# Antibody variants against a DUF2384 domain-containing protein

The target is a DUF2384 domain-containing protein from Acetobacteraceae.

Target sequence: MYPVTVAKVAAALGGTRTLGAVPSTVGELAEAVAHGLPRGVVREIAANAAPRGKEARQVVADLVVSPATLKRNERLSPSASERAERLARVVALAQQALGDADQARIWLNEPHSLLDGRQPIHVAATDLGARQVERILVNIEYGLPI

Starting antibody Fv, numbered sequentially along each chain: VH: QVQLVQSGAEVKKPGESVKVSCKASGYTVTDRAIHWVRQAPGQGLEWMGWILSVLGLDQYNEKFKGRVTITADKSTSTAYMELSSLRSEDTAVYYCARPHGYREYWGQGTTVTVSS VL: DIQMTQSPSSLSASVGDRVTITCKASQNIGSYVAWYQQKPGKAPKLLISSYLGLLSGVPSRFSGSGSGTDFTLTISSLQPEDFATYFCQQQYSKRMTFGQGTKVEIK

The predicted pose of the binder on its target:
């Protein structure tokens, strides 16, 4: 089961303003990813996930795509789009589980003892890491001990 | 504002059952896990189990050998913990609790006394 | 079951003191530890969660540290309202267990 609604993932990607036609199902989101997301999603993810400051936002943006590639292309490659969706999903789930966008941002950037002292947003840069972060957030959301 | 209000004190004899209620307000009781924890006089805390009805999940402390049943009723927003085949060592204060995000809410506690 | 052993069982301290409570797990539990405060006649209050660190509304003078088997709750500057019993809890296994408690008395 997708741990957060497609609508919340789309919002973390920048919503209608960035995406145009907003996907409403997992299938529609998967198609959008396969065709390549608009480059503007990178700025939206960084704004939602990074601490304040241009440098911090660039560090998060670099998890999706290089600045040079971003500057040259209006759409992300399918692989960069997959990384963008994965990070957006983690951001959306953090916002849902913590109930506050600012607290989600803080949590995503604090070294976490259950992640070997690594920051959740950086752990989520890989598929397996994102699963670890999502499991923690699901437990927070539902009040589970595991 | 989230609040958990438990039923009143109970006095029971060995072999009987007790069913403690925990009425939730400010949210739907089935949407988050609700935990039951007890504390015998002068003792520490003992986790009994939890239920997460929206996902059909639960977990029980096997110490109780199936004597404990945790349920939730969405229409009344009330969770229940039933402990059967009571023993004197089951004398304790029983708490319900709901963790969510940066908050964890507890009921006021229900004293159950089991005496022969 | 994973046993959690707290020390000391009780202590007395003055307002402003730095207070340290330790908890030792019977096996490696990573960082899956939580800390509770309980005042007489009241439900326990979660102070520090393994998932979230310090909970909302909990003063920053409370902090948790440690990993593996040895864990510490620190109160950096004890206040009169901190008179209570403190419990650690392992959250590593589904059969969660608590330490036996540490009673903190204010002089």
């Amino acid at each position: 089961m997708y741990p957060v609604t497609v609508a919340k993932v789309a919002a973390a990607l920048g919503g209608t303003r960035t995406l145009g036609a907003v996907p409403s199902t997992v299938g529609e989101l998967a198609e959008a990813v396969a065709h390549g997301l608009p480059r503007g999603v990178v700025r939206e993810i960084a704004a939602n996930a990074a601490p304040r400051g241009k440098e911090a936002r660039q560090v998060v943006a670099d998890l999706v795509v290089s600045p040079a590639t971003l500057k040259r292309n209006e759409r992300l490659s399918p692989s960069a789009s997959e990384r963008a969706e994965r990070l957006a999903r983690v951001v959306a789930l953090a916002q849902q589980a913590l109930g506050d966008a600012d607290q989600a941002r803080i949590w995503l950037n604090e070294p976490h003892s259950l992640l070997d002292g690594r920051q959740p947003i950086h752990v989520a840069a890989t598929d397996l890491g994102a699963r670890q972060v999502e499991r923690i957030l699901v437990n927070i959301e539902y009040g589970l001990p595991i | 504002q989230v609040q958990l209000v438990q039923s009143g004190a109970e006095v029971k004899k060995p072999g009987e059952s007790v069913k403690v209620s925990c009425k939730a307000s400010g949210y739907t009781v089935t949407d988050r896990a609700i935990h039951w924890v007890r504390q015998a006089p002068g003792q520490g805390l003992e986790w009994m189990g939890w239920i997460l009805s929206v996902l059909g999940l639960d977990q029980y402390n096997e110490k109780f050998k199936g004597r404990v049943t945790i349920t939730a009723d969405k229409s009344t927003s009330t969770a229940y913990m039933e402990l059967s085949s009571l023993r004197s060592e089951d004398t304790a204060v029983y708490y319900c609790a709901r963790p969510h995000g940066y908050r964890e809410y507890w009921g006021q506690g229900t004293t159950v006394t089991v005496s022969s | 079951d994973i046993q959690m052993t707290q020390s000391p069982s009780s202590l007395s301290a003055s307002v402003g003191d730095r207070v340290t409570i330790t908890c030792k797990a019977s096996q490696n539990i990573g960082s899956y530890v939580a800390w509770y405060q309980q005042k007489p006649g009241k439900a326990p209050k979660l102070l520090i969660s393994s998932y979230l660190g310090l909970l909302s509304g909990v003063p920053s003078r409370f902090s948790g540290s440690g990993s593996g088997t040895d864990f510490t709750l620190t109160i950096s500057s004890l206040q009169p309202e901190d008179f209570a019993t403190y419990f650690c809890q392992q959250q590593y296994s589904k059969r969660m267990t608590f330490g036996q408690g540490t009673k903190v008395e204010i002089k």

All structures and binding outcomes here come from computation, and none has been measured.

## VL Y51F and VL L52F

In CDR-L2, VL Y51 lies against target L114, I136, N139, I140, P145 and I146. It hydrogen-bonds to target N139 and, through its backbone, to W107 and H112. Its neighbor VL L52 touches target I140. Both become phenylalanine.

Computed binding goes down, and the variant has no reliable pose. Losing the tyrosine hydroxyl or crowding position 52 could be responsible, but the effects cannot be separated. The starting design remains the parent sequence.

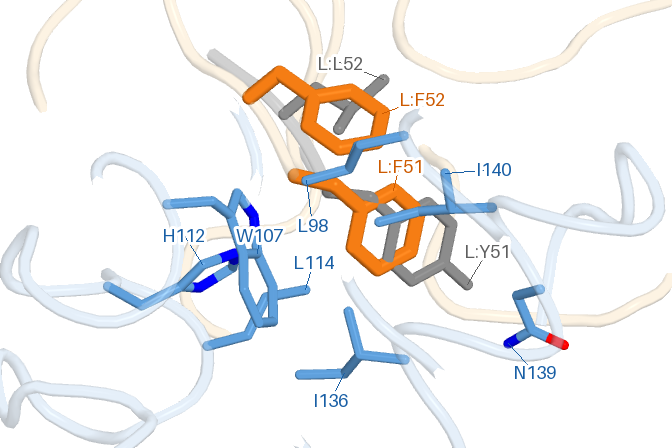
VL Y51F and L52F laid onto the parent's pose, with old side chains in gray, new ones in orange and target residues, including L114, N139 and I140, in blue. Throughout, dashed lines are the polar contacts of just the one model drawn; the text goes by what most predictions agree on, which may be fewer bonds.

## VL Q91E and VL K94Y

These CDR-L3 positions only graze the target, VL Q91 at P145 and VL K94 at I146. The changes add a negative charge and remove a positive one.

The variant is a poorer predicted binder and is dropped. Its placement is uncertain, so contacts offer no explanation, though a carboxylate may be unwelcome beside the nonpolar end of the target.

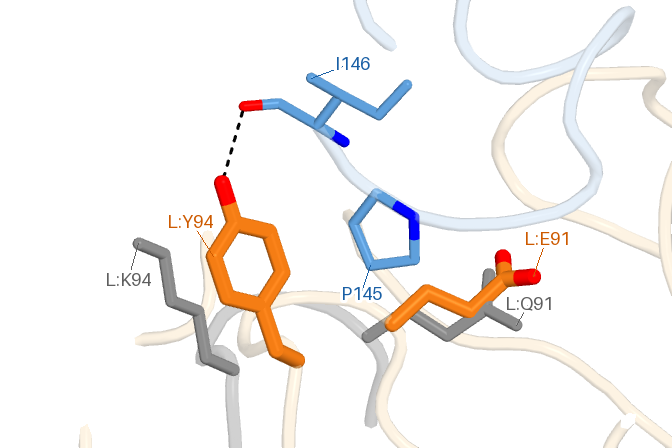
VL Q91E and K94Y with target P145 and I146.

## VH L52N

VH L52, in CDR-H2, rests against target Y142 and L144. Asparagine is similar in size but polar.

This change is predicted to impair binding and is not kept. No convincing pose emerges. An amide is probably a poor substitute for leucine's fit against an aromatic ring and an aliphatic side chain.

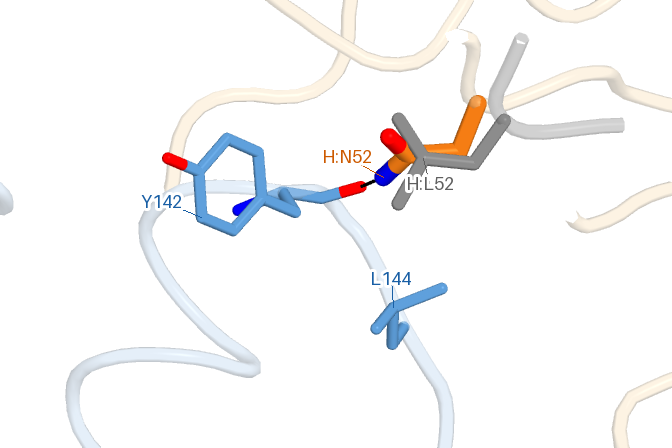
VH L52N with target Y142 and L144.

## VL Q91S

VL Q91, with its marginal contact to target P145, is shortened to serine.

The variant comes out ahead in the prediction and becomes the parent sequence. The serine only brushes target I146, while VH H100 gains a hydrogen bond to target E141. The benefit may be indirect, with a small side chain giving the target's tail room to settle.

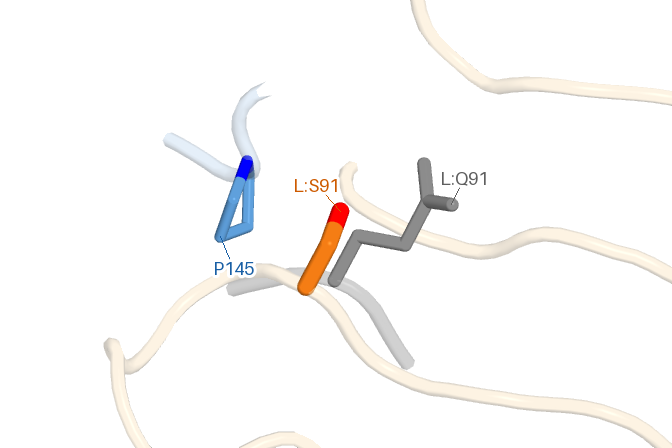
VL Q91S with target P145.

## VH R32E and VL S91W

VH R32, in CDR-H1, forms a salt bridge with target E141, hydrogen-bonds to its backbone and leans on Y142. It is reversed in charge, while VL S91, just within reach of target I146, becomes tryptophan.

Computed binding goes down sharply, leaving no dependable pose, and both changes are discarded. Glutamate could repel target E141, and tryptophan could overfill the space at VL 91. Either might suffice.

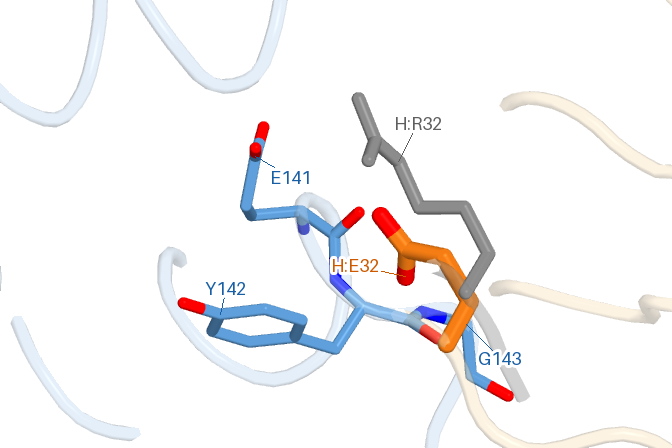
VH R32E laid onto the parent's pose, with target E141, Y142 and G143.

## VH Y102I, VL S31I and VL Y51L

VH Y102, in CDR-H3, contacts target L98 and Q103, and VL S31, in CDR-L1, meets target S113. VL Y51 spans target L114, I136 and I140 and hydrogen-bonds to N139. All three become branched aliphatic residues.

The variant is predicted to bind far worse, so the parent sequence stands. It cannot be placed with confidence. Removing the ring and hydroxyl of VL Y51 is a plausible cost, but no single change can be blamed.

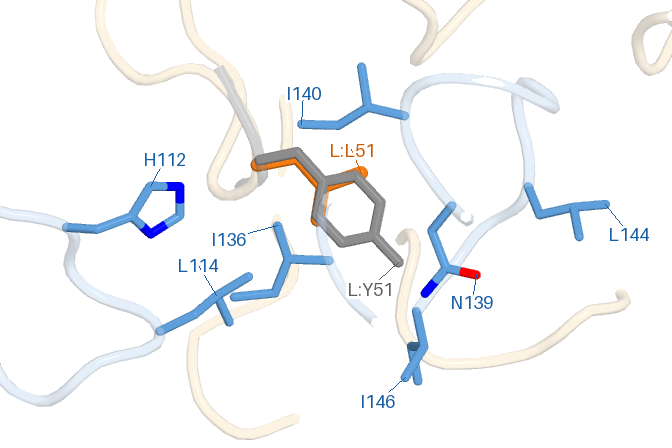
VL Y51L with target residues including L114, I136, N139 and I140.

## VH R32Q, VL Y32T and VL Y51H

These changes replace the VH R32 that pairs with target E141, the VL Y32 that covers target L114 and I146, and the extensively engaged VL Y51.

Together they come out behind in the prediction and are set aside. VH Q32 keeps the hydrogen bond to the target E141 backbone but lacks the salt bridge. VL T32 hardly reaches target L114. VL H51 retains the nonpolar contacts but loses hydrogen bonds to target W107, N139 and I146. VH contacts with target G143 and the VH L55 contact with Y142 also disappear, so the cost may be spread widely.

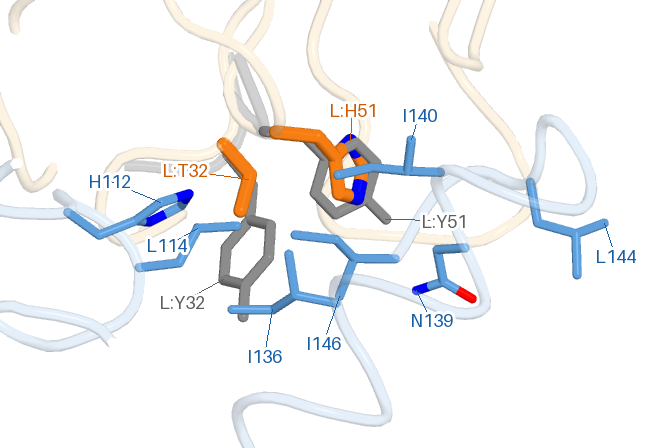
VL Y51H and Y32T with target residues including H112, L114, N139 and I146.

## VH L55K, VH Y102F and VL L52I

VH L55, in CDR-H2, touches target Y142. VH Y102 lies on target L98 and Q103, and VL L52 on I140.

This combination is a better predicted binder, and all three changes enter the parent sequence. VH K55 and F102 keep their predecessors' partners, while VL I52 now reaches target L98 as well as I140. VL S91 and Y92 gain contacts with target P145 and I146, respectively. Improved nonpolar packing may outweigh the loss of the VH R32 salt bridge, the VH H100 hydrogen bond and the VL Y51 packing against target I146. The credit belongs to the set.

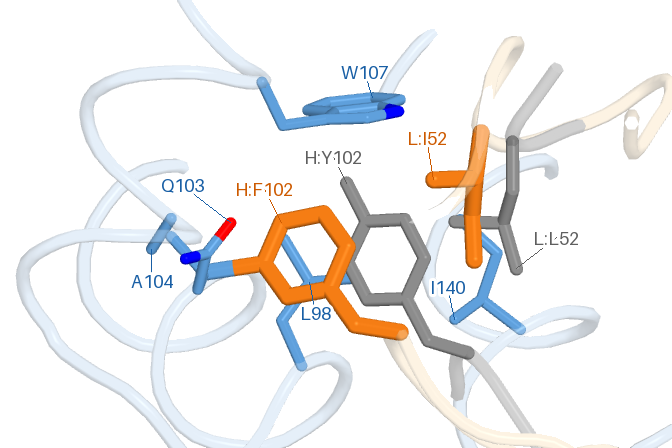
VH Y102F and VL L52I with target residues including L98, Q103 and I140.

## VH K55Y

VH K55, which lies along target Y142, becomes tyrosine.

Computed binding goes down, and lysine stays. The new tyrosine both touches and hydrogen-bonds to target Y142, but VL loses packing against target I136, P145 and I146. The ring may shift the target enough to cost more elsewhere than it gains locally.

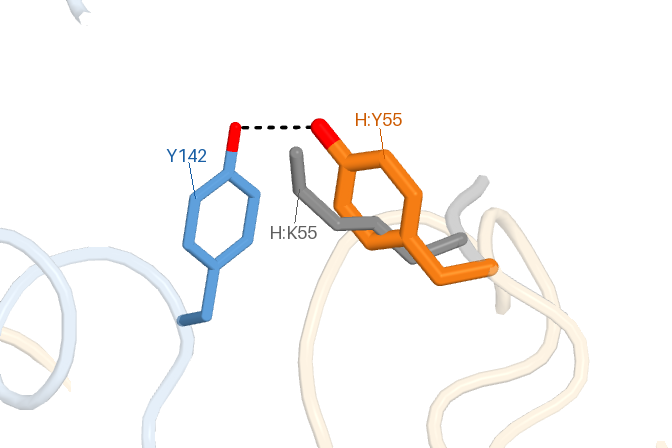
VH K55Y with target Y142.

## VL Y32M, VL I52F and VL K94F

VL Y32 contacts target L114 and I146, VL I52 contacts L98 and I140, and VL K94 skims P145 and I146.

The changes are predicted to impair binding severely, and none is kept. VL M32 loses target L114, F52 keeps the same partners, and F94 sits more firmly on P145 and I146. Despite some new contacts elsewhere, VH W50 leaves target P145 and VL Y51 loses its backbone hydrogen bond to W107. The added rings may distort the fit, although the loss of VL Y32 could matter as much.

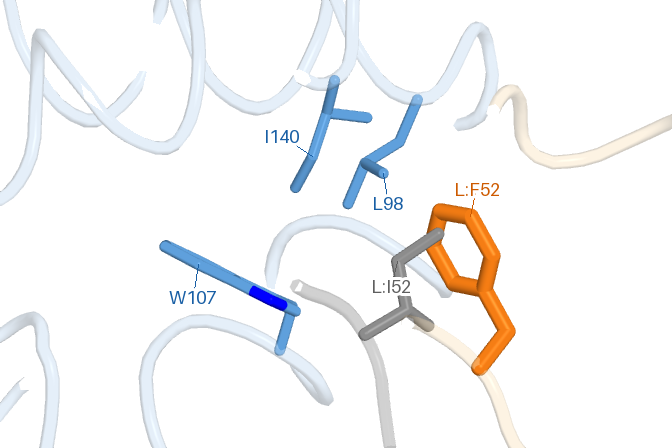
VL I52F with target L98, W107 and I140.

## VL S31I

VL S31, next to target S113, now becomes isoleucine on its own.

The variant falls far behind in the prediction, with no trustworthy pose, and serine is retained. A bulky nonpolar group probably fits badly against this polar spot on the target loop. This change may also account for much of the loss in the earlier variant that contained it.

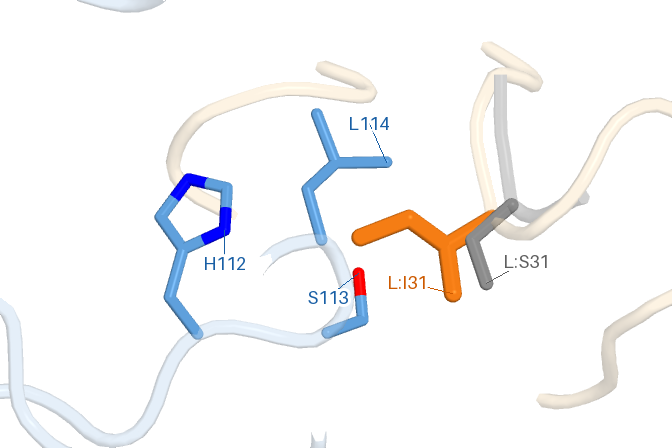
VL S31I laid onto the parent's pose, with target H112, S113 and L114.

## VH L52M

VH L52, against target Y142 and L144, is exchanged for another hydrophobic residue.

The result is a much poorer predicted binder, so leucine remains. Methionine holds target Y142 but loses L144, and VL Y51, S91 and Y92 lose interactions with target I146. Taken with VH L52N, this suggests that the site needs leucine's branched shape as well as its nonpolar character.

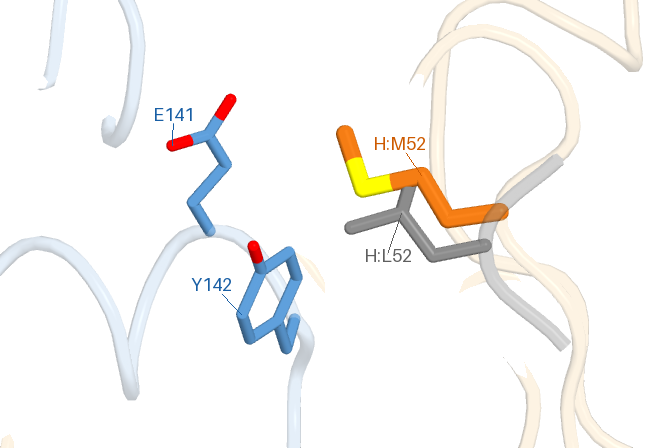
VH L52M with the parent binder laid onto the new pose, showing target E141 and Y142.

## VH L57M and VH F102L

VH L57, in CDR-H2, has no persistent target contact, whereas VH F102 rests on target L98 and Q103.

Computed binding goes up, and both changes join the parent sequence. VH M57 lightly touches target L144, and VH L102 keeps both partners. An aromatic ring thus appears unnecessary at VH 102, but such similar contacts do not reveal which change helps.

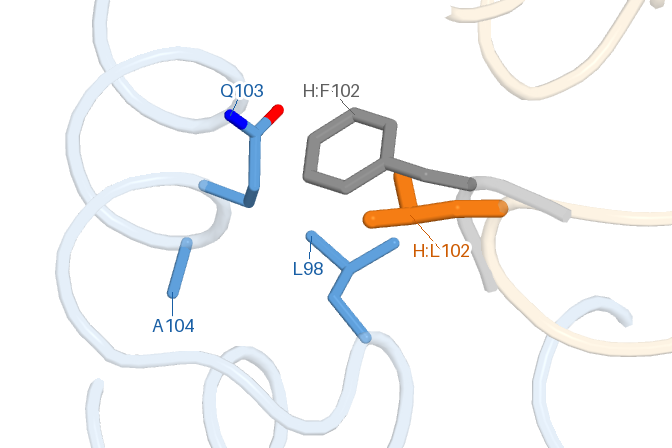
VH F102L with target L98, Q103 and A104.

## VH E104Q

VH E104, in CDR-H3, makes no lasting contact with the target. Glutamine preserves its size and removes its charge.

The change is predicted to improve binding and is kept. VH Q104, H35 and W47 now all meet target I146, and the VH R32 salt bridge returns. Some packing is lost at target E141, G143 and P145. Target I146 ends the modelled chain, so removing a nearby negative charge may let its side chain and terminal carboxylate settle between VH and VL.

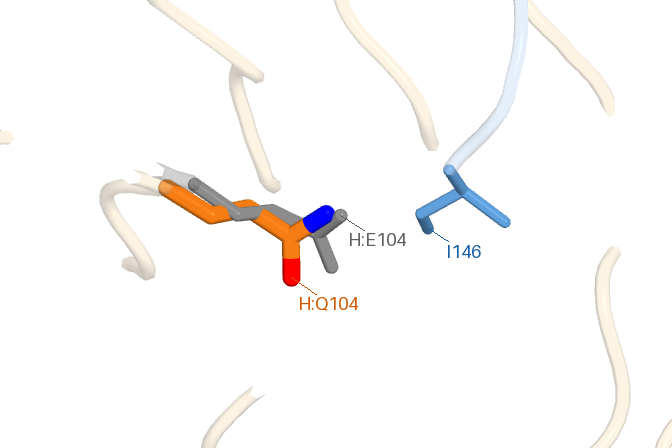
VH E104Q with target I146.

## The resulting design

The best design carries VH L55K, L57M, Y102L and E104Q with VL L52I and Q91S. It is predicted to bind far better than the starting design, and its interface is modelled with confidence.

Final sequence: VH: QVQLVQSGAEVKKPGESVKVSCKASGYTVTDRAIHWVRQAPGQGLEWMGWILSVKGMDQYNEKFKGRVTITADKSTSTAYMELSSLRSEDTAVYYCARPHGLRQYWGQGTTVTVSS VL: DIQMTQSPSSLSASVGDRVTITCKASQNIGSYVAWYQQKPGKAPKLLISSYIGLLSGVPSRFSGSGSGTDFTLTISSLQPEDFATYFCQQSYSKRMTFGQGTKVEIK

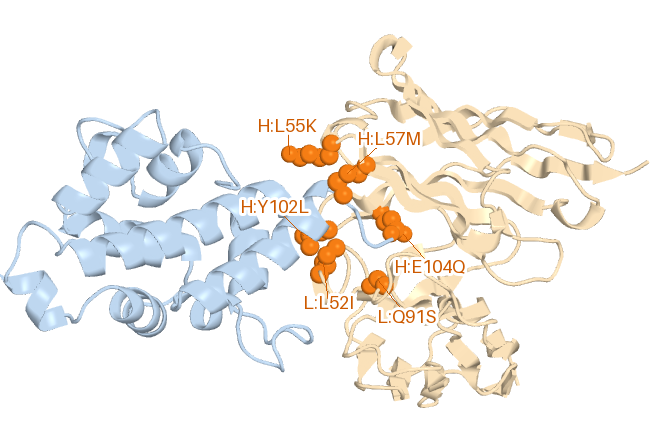
The whole final complex, with the target in pale blue, the binder in pale orange and side chains that differ from the start as orange spheres.

## What this target wants from a binder

The predictions favor a close fit around target residues E141 to I146. VH R32 pairs with E141, VH L52 and K55 flank Y142, VH W50 meets L144, and VL M96 touches P145. Target I146 nestles among VH H35, W47, Q104 and W106, with VL Y36 hydrogen-bonding to its backbone. The clearest preferences here are leucine at VH 52, neutral glutamine at VH 104 and a small serine at VL 91.

Alongside this, VL Y51 bridges target L114 and the helix bearing I136, N139 and I140. VL Y32 adds contact with L114, while a small, polar VL S31 suits S113. Medium-sized aliphatic residues at VH 102 and VL 52 suit target L98 and I140, respectively.

The predictions argue against asparagine or methionine at VH 52, tyrosine at VH 55 and isoleucine at VL 31. Replacing VH R32, VL Y32 or VL Y51, or putting aromatic rings at VL 52, 91 or 94, also looks unfavorable, though that evidence comes only from combined changes.